A nanobody against an MmcQ-like protein

The surface we are looking at belongs to an MmcQ-like protein from Actinomycetota. It is a patch of beta strands bordered by loops, where hydrophobic side chains lie among polar and charged ones. Our binder, a nanobody of 117 residues, covers it with all three CDR loops and a little framework. Every structure and binding outcome here comes from computation, and none has been measured.

The target sequence is: MTRDLLVQICLEQPEAIEDFPFGEHVSVFKVGGKMFALLPFGSDVVSVTVKCDPGKAESLRQKYSAVRASNFHKKHWNRVFLDGSIPLKEIQEWIEDSYDLVVDNLPKTLRSRLQQEIRDLGD

The starting nanobody is: QVQLQESGGGLVEAGGSLRLSCLGSGLLLDLAALGWFRQAPGKEREFVASIIGEDGTTNYADSVKGRFTISRDNAKNTVYLQMSSLKPEDTAVYYCAGYDSSGKTVWGQGTQVTVSS

Predicted starting complex, target first:
């Protein structure tokens, strides 16, 4: 149930697609060909790995025991465990923030179109 | 940019064992997934094994389950494929692959494995 909700949150982002590296056992969510979230299948506790500015990433890890450095990419990515200690709404905001960070680094034309679409959804 | 280089291929008798290595020029931890693929002459490249960067979960093609083991040594920046109970049909060029944070697959150059009957 919780994993399906995270998948829904990721796919609700404008032009997000789900991909399965090598056809298996992890969902990655991309916009403009770039990853913004990663959901492994293989743990008892559901987790989502999201992009975050390095300073904020470190601050969140200090604030929440359920936030760890990603084994995938420690500097810019946090792994967030859905163990009940963090409200889902806050995790949703972090997924949306990750998406926005990735969009901010896309080529200008695609970035501008997606940023306008994001504003339209937020009105 | 991560670059991948395989080693450890060679000639081995059926029933034997061989360990392939894949060394990264950048941190293998920057890859969301690492894997091995193989291509026999006249066949399509096929999936062999993968390991997920975030949680270490492994997966194997049915044809190699129980015989091959993928593992990773982060200190050596290397991924391995331990092959045992080798069969002539395992003869192929073996490729290391990585799925990076940009959503692209990076490939090594390949290493030949030949299993004699």
């Amino acid at each position: 149930m919780t994993r399906d909700l995270l998948v829904q949150i990721c796919l609700e982002q404008p032009e997000a697609i789900e991909d399965f590296p090598f056809g298996e056992h992890v969902s990655v969510f991309k916009v403009g060909g770039k990853m913004f979230a990663l959901l492994p299948f293989g743990s008892d506790v559901v987790s989502v790995t999201v992009k975050c500015d390095p300073g904020k990433a470190e601050s969140l890890r200090q604030k929440y025991s359920a936030v760890r450095a990603s084994n995938f990419h420690k500097k810019h990515w946090n792994r967030v465990f859905l163990d009940g200690s963090i409200p889902l709404k806050e995790i949703q905001e972090w997924i949306e923030d990750s998406y926005d960070l990735v969009v901010d680094n896309l080529p200008k034309t695609l970035r501008s179109r997606l940023q306008q679409e994001i504003r339209d959804l937020g009105d | 940019q991560v670059q991948l280089q395989e080693s450890g291929g060679g000639l081995v008798e059926a029933g034997g064992s061989l360990r392939l290595s894949c060394l990264g020029s950048g941190l293998l931890l920057d890859l969301a997934a690492l894997g091995w693929f193989r291509q026999a002459p006249g066949k399509e490249r096929e999936f062999v094994a993968s390991i997920i960067g975030e949680d270490g979960t492994t997966n194997y093609a049915d044809s190699v389950k129980g015989r091959f083991t993928i593992s990773r040594d982060n200190a050596k920046n290397t991924v391995y494929l331990q092959m045992s109970s080798l069969k002539p049909e395992d003869t192929a060029v073996y490729y290391c692959a990585g799925y990076d944070s940009s959503g692209k697959t990076v490939w090594g150059q390949g290493t030949q494995v030949t299993v004699s009957s």

Residues are numbered sequentially along each chain, without an antibody numbering scheme. At the start, the target's loop residue F22 sits among the binder's A33, F37, F47, S50, A97, Y99 and T105. The binder's E54 hydrogen-bonds to the target's T49 and S70, and its Y99 to the target's D19 and K30. Each variant is made from the best design so far and compared with it, and every swap is in the binder.

Variant 1. The change is L29→S + S102→D, and the predicted verdict is neutral for binding. In CDR3, S102 only grazes the target's G33 and K34, whereas aspartate forms a salt bridge with that lysine. Position 29, in CDR1, stays at the fringe of the target's N71 and F72. The charges match, but the pair brings no clear gain, so we keep the starting design.

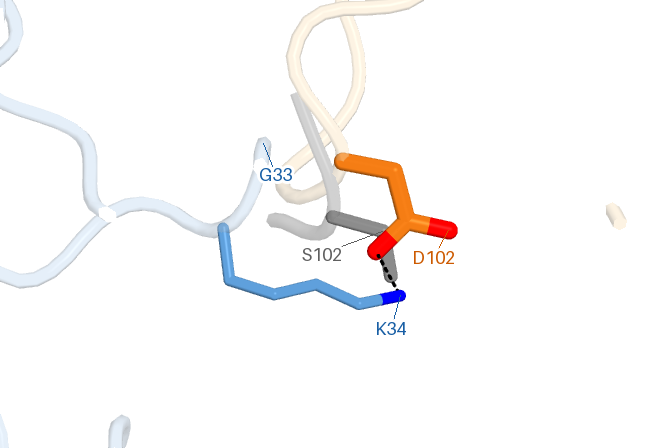
S102→D beside the target's G33 and K34, with the old side chain in gray, the new one in orange and target residues in blue. Dashes in these pictures mark polar contacts in a single prediction; only those that persist from model to model count as bonds in the text.

Variant 2. If we introduce S50→N + I52→L, the prediction is impaired binding. These CDR2 positions still lie against the target's F22 and V26, respectively. Elsewhere, though, the binder's E54, D55 and Y99 lose touch with the target's L38, P40 and M35, in that order. The new shapes may seat the binder less snugly, and we drop both.

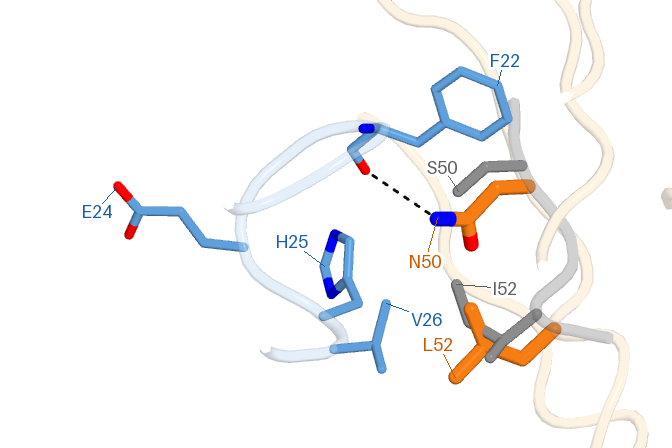
S50→N + I52→L with the target's F22, E24, H25 and V26.

Variant 3. With S102→L + G103→A, the model gives a regression from the best design so far. Both CDR3 positions merely skim the target around G33 and K34, before and after, so the contacts don't explain the loss. Leucine may be left exposed, or the loop may need glycine's flexibility. Neither swap stays.

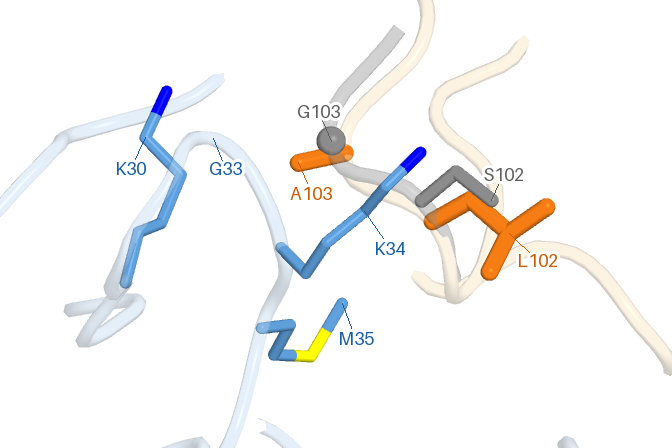
S102→L + G103→A near the target's K30, G33, K34 and M35.

Variant 4. L29→F + D55→N behaves in the model as a severely compromised binder. In CDR2, N55 keeps the aspartate's contact with the target's P40 and adds a hydrogen bond to its S43. The phenylalanine, like the leucine before it, hardly reaches the target. Nothing in these contacts accounts for so large a loss, and we discard the pair.

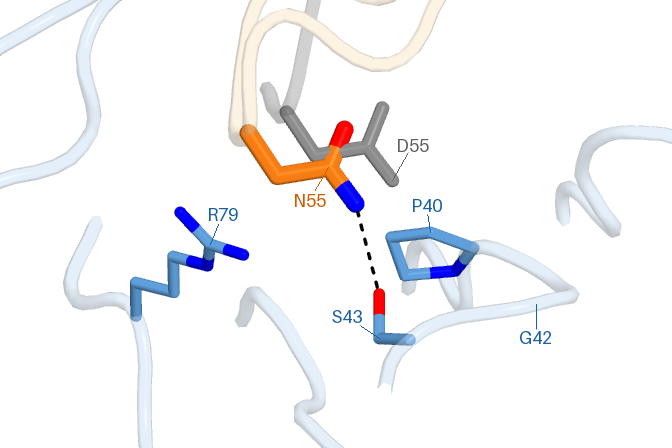
D55→N with the target's P40, G42, S43 and R79.

Variant 5. The change is L29→S + A33→I + G53→T, and the predicted verdict is stabilizing for binding. Alanine 33 meets only the target's F22, while isoleucine also reaches P21 and V26, plausibly filling out a hydrophobic patch. T53 rests against the target's N71 and F72, which glycine only brushed. Backbone hydrogen bonds appear from the binder's S29, S101 and G103 to the target's H73, M35 and G33, respectively, although the binder's F47 slips off F22. We cannot divide the credit, and all three swaps go forward.

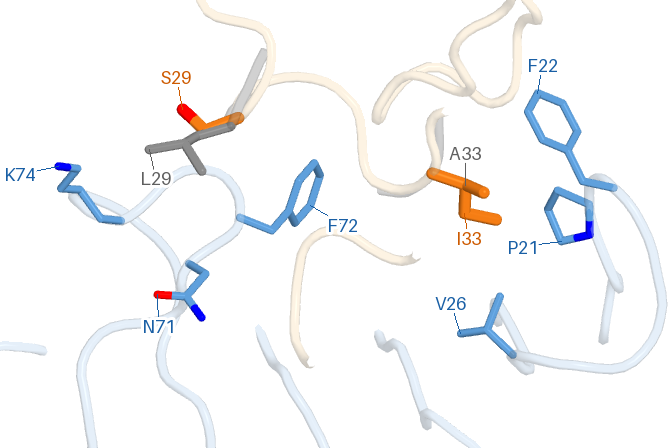
A33→I and L29→S with the target's P21, F22, V26, N71 and F72.

Variant 6. If we introduce S101→T + S102→D, the prediction is improved binding. Threonine keeps the backbone hydrogen bond to the target's M35 and, with its extra methyl group, nestles against M35, F72 and W77. D102 again pairs with the target's K34. The binder's F47 returns to the target's F22, and its S50 hydrogen-bonds to H25 and the F22 backbone, while S29 loses its bond. Since D102 brought no clear gain in variant 1, threonine may matter more, but the surrounding swaps differ. Both join the best design so far.

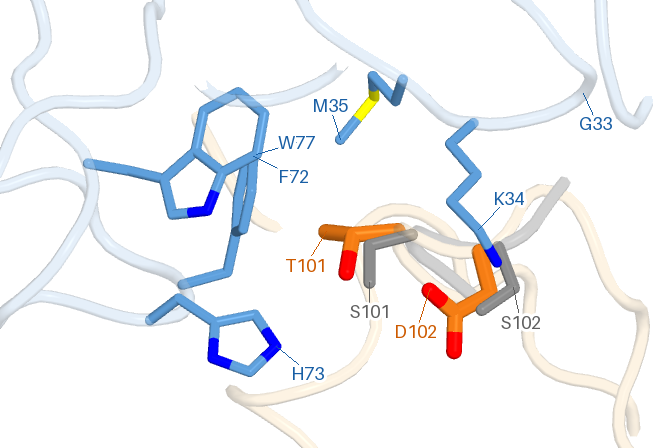
S101→T + S102→D with the target's K34, M35, F72 and W77.

Variant 7. With L34→A + T105→F, the model gives a step back from the best design so far. The CDR3 phenylalanine adds the target's P21 to threonine's contact with F22, and the binder's Y99 bonds to the target's D19, but S50 loses its bond to the F22 backbone. Binder position 34 scarcely meets the target either way. It usually points into a nanobody's core, so alanine may leave a cavity. We keep neither swap.

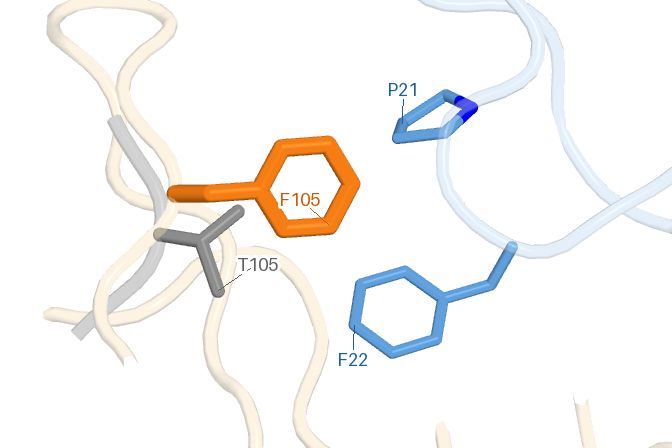
T105→F beside the target's P21 and F22.

Variant 8. D30→G + T101→P behaves in the model as a weaker binder. Proline retains the backbone bond to the target's M35 and the contacts with M35 and F72, but gives up W77. Position 30, in CDR1, is peripheral with either residue, and the binder's S50 again loses its bond to the target's F22 backbone. A poorer fit at 101 is one plausible cause, and the pair is set aside.

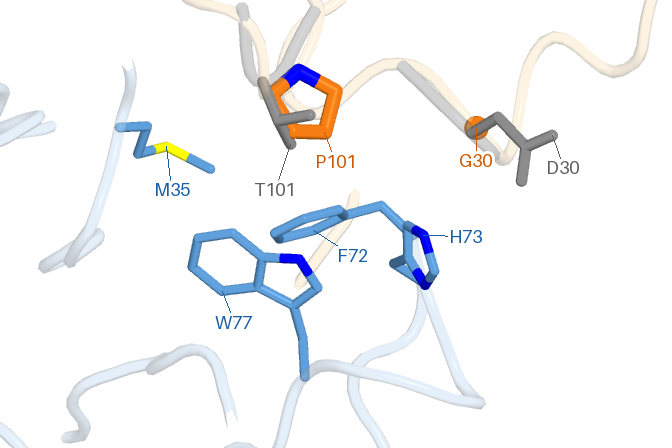
D30→G + T101→P with the target's M35, F72, H73 and W77.

Variant 9. The change is L34→E + E54→R, and the predicted verdict is strongly destabilizing for binding. The binder's E54 lies among the target's L38, T49, S70, F72 and R79, with hydrogen bonds to T49, S70, N71 and R79. Arginine keeps only a contact with N71. It is longer, positive and unable to accept hydrogen bonds through its side chain, so it probably suits this site poorly. Glutamate at 34 may also bury a charge in the binder's core. Both are dropped.

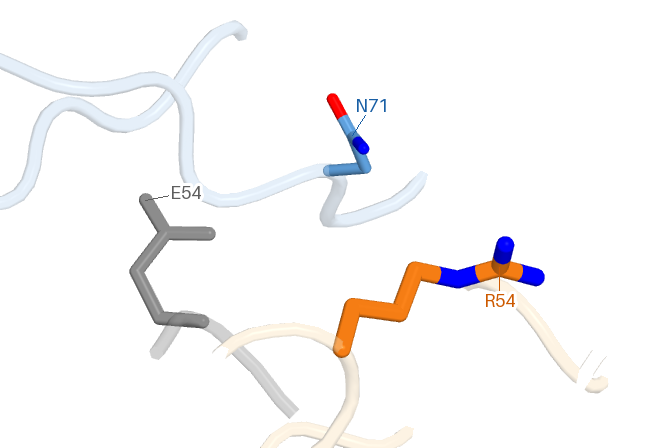
E54→R near the target's N71, with the old binder laid onto the new pose.

Variant 10. If we introduce D30→Y + A32→S + T101→A, the prediction is badly impaired binding. Y30 leans on the target's H73, and S32 keeps alanine's contact with F72. But A101 loses both the backbone bond to the target's M35 and threonine's close fit against M35, F72 and W77. As in variant 8, this points to position 101 without isolating it. Nothing is carried forward.

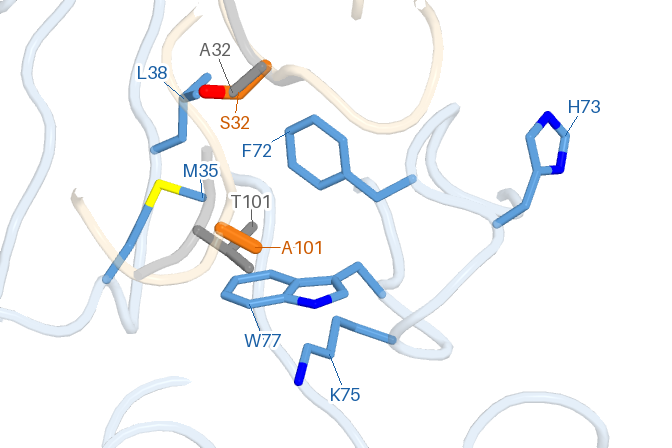
T101→A and A32→S with the target's M35, F72, H73 and W77.

Variant 11. With G35→R + D102→E, the model gives a large regression from the best design so far. E102 preserves the salt bridge to the target's K34. Arginine presses on the target's F22, which the binder's G35 hardly reached, and the binder's I33 and S50 both lose contact with that ring. The likely reading is that arginine crowds the space F22 occupies. We keep G35 and D102.

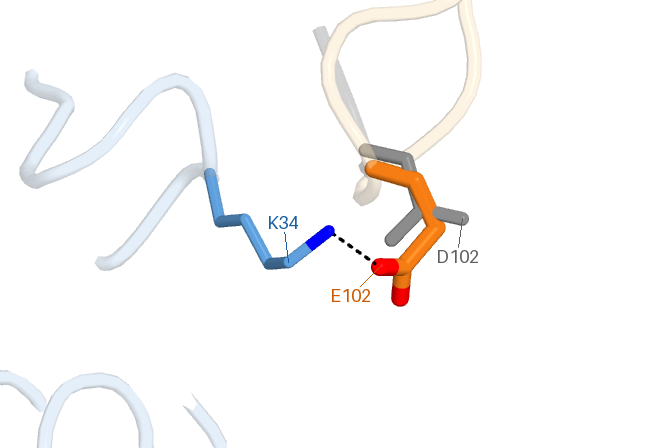
D102→E beside the target's K34.

Variant 12. D30→S + D55→T + T57→G behaves in the model as the equal of the best design so far. T55 rests on the target's P40 just as aspartate does, while binder positions 30 and 57 stay at the rim. Removing both negative charges has little net effect, which suggests that neither is essential. With no gain, the design stays as it is.

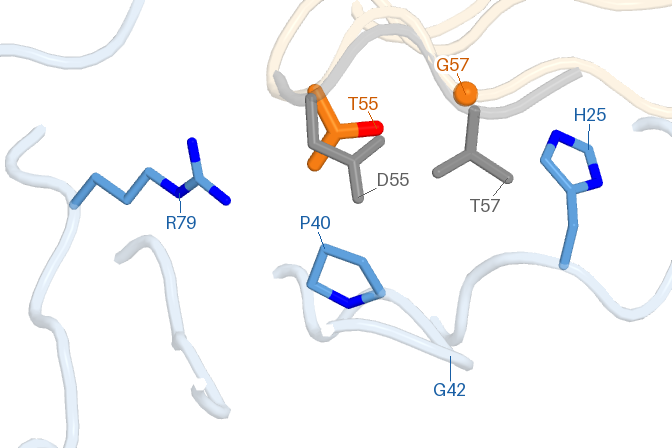
D55→T and T57→G with the target's H25, P40, G42 and R79.

Variant 13. The change is E54→L + Y99→M, and the predicted verdict is heavily destabilizing for binding. Leucine touches only the target's S70 and makes none of glutamate's hydrogen bonds. In CDR3, methionine keeps the target's P21 and V28 and gains M35, but loses tyrosine's contact with F22 and its bond to K30. A new salt bridge from the binder's D55 to the target's R79 does not make up the difference. Both sites seem to need polar groups, though we cannot separate their effects, and we reject the pair.

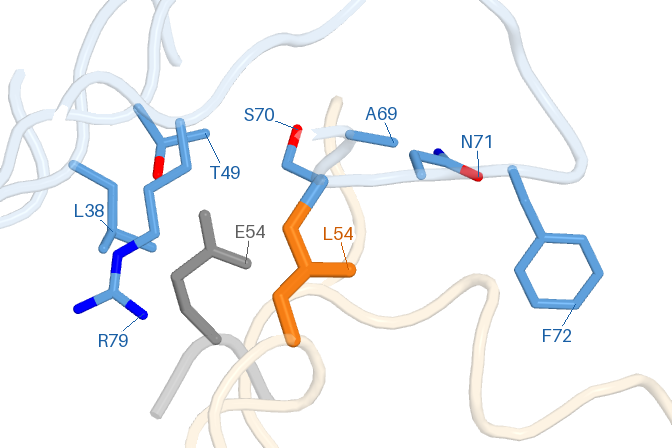
E54→L with the target's L38, T49, S70, N71, F72 and R79.

Variant 14. If we introduce T58→N + D102→W, the prediction is poorer binding. Tryptophan lies along the target's K34 but cannot form aspartate's salt bridge. In CDR2, position 58 goes from a glancing contact with the target's H25 to nothing steady, and the binder's S50 loses its bond to H25. As in variant 3, hydrophobic bulk at 102 comes with a loss, and we keep neither swap.

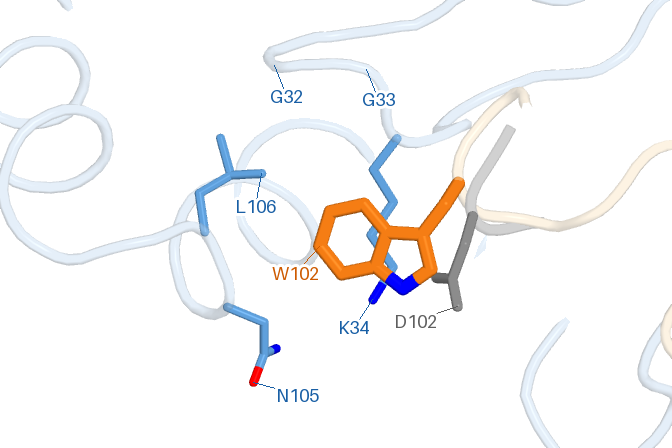
D102→W with the target's G32, G33 and K34.

Variant 15. With T57→I + N59→I + G98→R, the model gives a steep decline from the best design so far. I59 stays against the target's H25, I57 remains marginal, and R98, like glycine, only skirts F22. Some contacts appear elsewhere, but the binder's A32 and T53 leave the target's F72 and N71, and S50 loses its bond to the F22 backbone. Arginine may distort the base of CDR3, although the contacts don't single out a cause. All three are discarded.

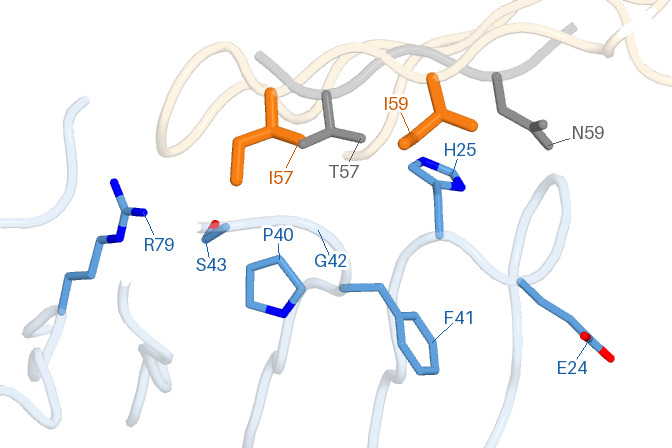
T57→I and N59→I with the target's H25, P40, S43 and R79.

Variant 16. L31→F + A32→P behaves in the model as an improved binder. Proline keeps alanine's contact with the target's F72 and adds M35. Its compact nonpolar ring suits those neighbors and may also stiffen CDR1. F31 makes no lasting target contact, where leucine grazed F72, so any contribution from it is probably indirect. Both swaps enter the best design so far.

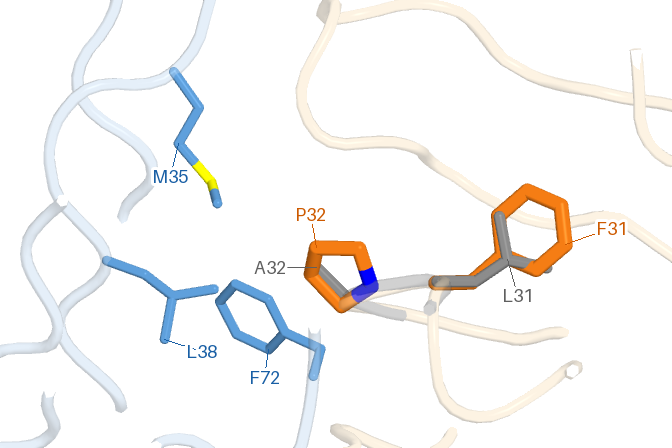
L31→F + A32→P with the target's M35, L38 and F72.

Variant 17. The change is P32→R + I52→V, and the predicted verdict is sharply destabilizing for binding. Beforehand, the binder's P32 sits against the target's M35 and F72, and I52 against H25 and V26. Afterward, the model cannot place the binder reliably, so we have no new contacts to read. A long, charged side chain in proline's hydrophobic niche is a reasonable suspect, but only that. We drop both.

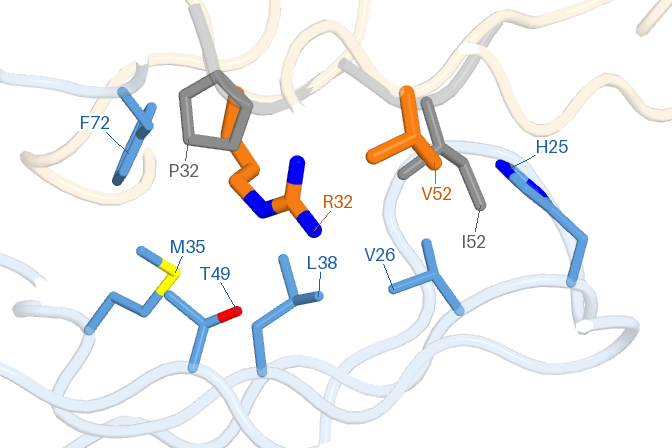
P32→R + I52→V with the target's H25, V26, M35 and F72.

Variant 18. If we introduce I33→F + G35→H, the prediction is greatly impaired binding. Phenylalanine keeps isoleucine's contacts with the target's P21, F22 and V26 and extends to V28 and L38, while histidine moves against F22. Yet the binder's F47 loses the target's F22, and D55 loses P40. The two rings probably overfill the space, echoing the crowding in variant 11, and neither is kept.

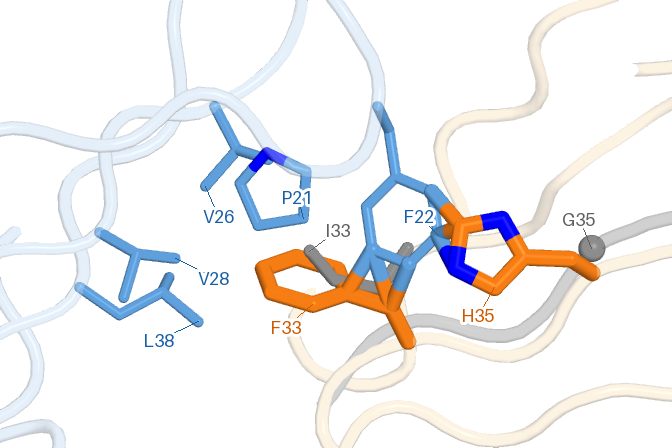
I33→F + G35→H with the target's P21, F22, V26, V28 and L38.

The best design overall is therefore variant 16, carrying L29→S + L31→F + A32→P + A33→I + G53→T + S101→T + S102→D. It is predicted to bind far better than the start, and its interface is modelled with confidence.

Its sequence is: QVQLQESGGGLVEAGGSLRLSCLGSGLLSDFPILGWFRQAPGKEREFVASIITEDGTTNYADSVKGRFTISRDNAKNTVYLQMSSLKPEDTAVYYCAGYDTDGKTVWGQGTQVTVSS

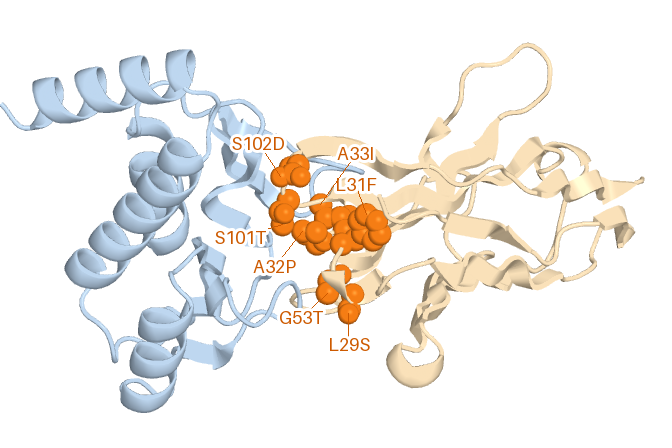
The whole final complex, with the target in pale blue, the binder in pale orange and side chains that differ from the start as orange spheres.

So what does this target want? Swaps always came in groups, so the advice for any one position is an inference. The predictions favor a snug pocket for the target's F22, lined by the binder's I33, F37, F47, S50, A97, Y99 and T105, with glycine at 35 leaving room. Around the target's M35 and F72, they favor compact side chains with some nonpolar surface: proline at binder position 32 and threonine at 101, which also reaches W77. Isoleucine at 52 covers the target's V26, and threonine at 53 meets its N71.

Among polar contacts, the predictions favor the binder's E54 bonding to the target's T49 and S70, Y99 bonding to K30, and an acidic residue at 102 facing K34. Binder positions 30, 55 and 57 tolerate at least some small replacements. They disfavor bulk at 35, arginine at 32 or 98, hydrophobic bulk at 102, and giving up L34, E54, Y99 or T101. Above all, they favor fit over size, because a larger side chain can touch more of the target and still belong to a design with weaker predicted binding.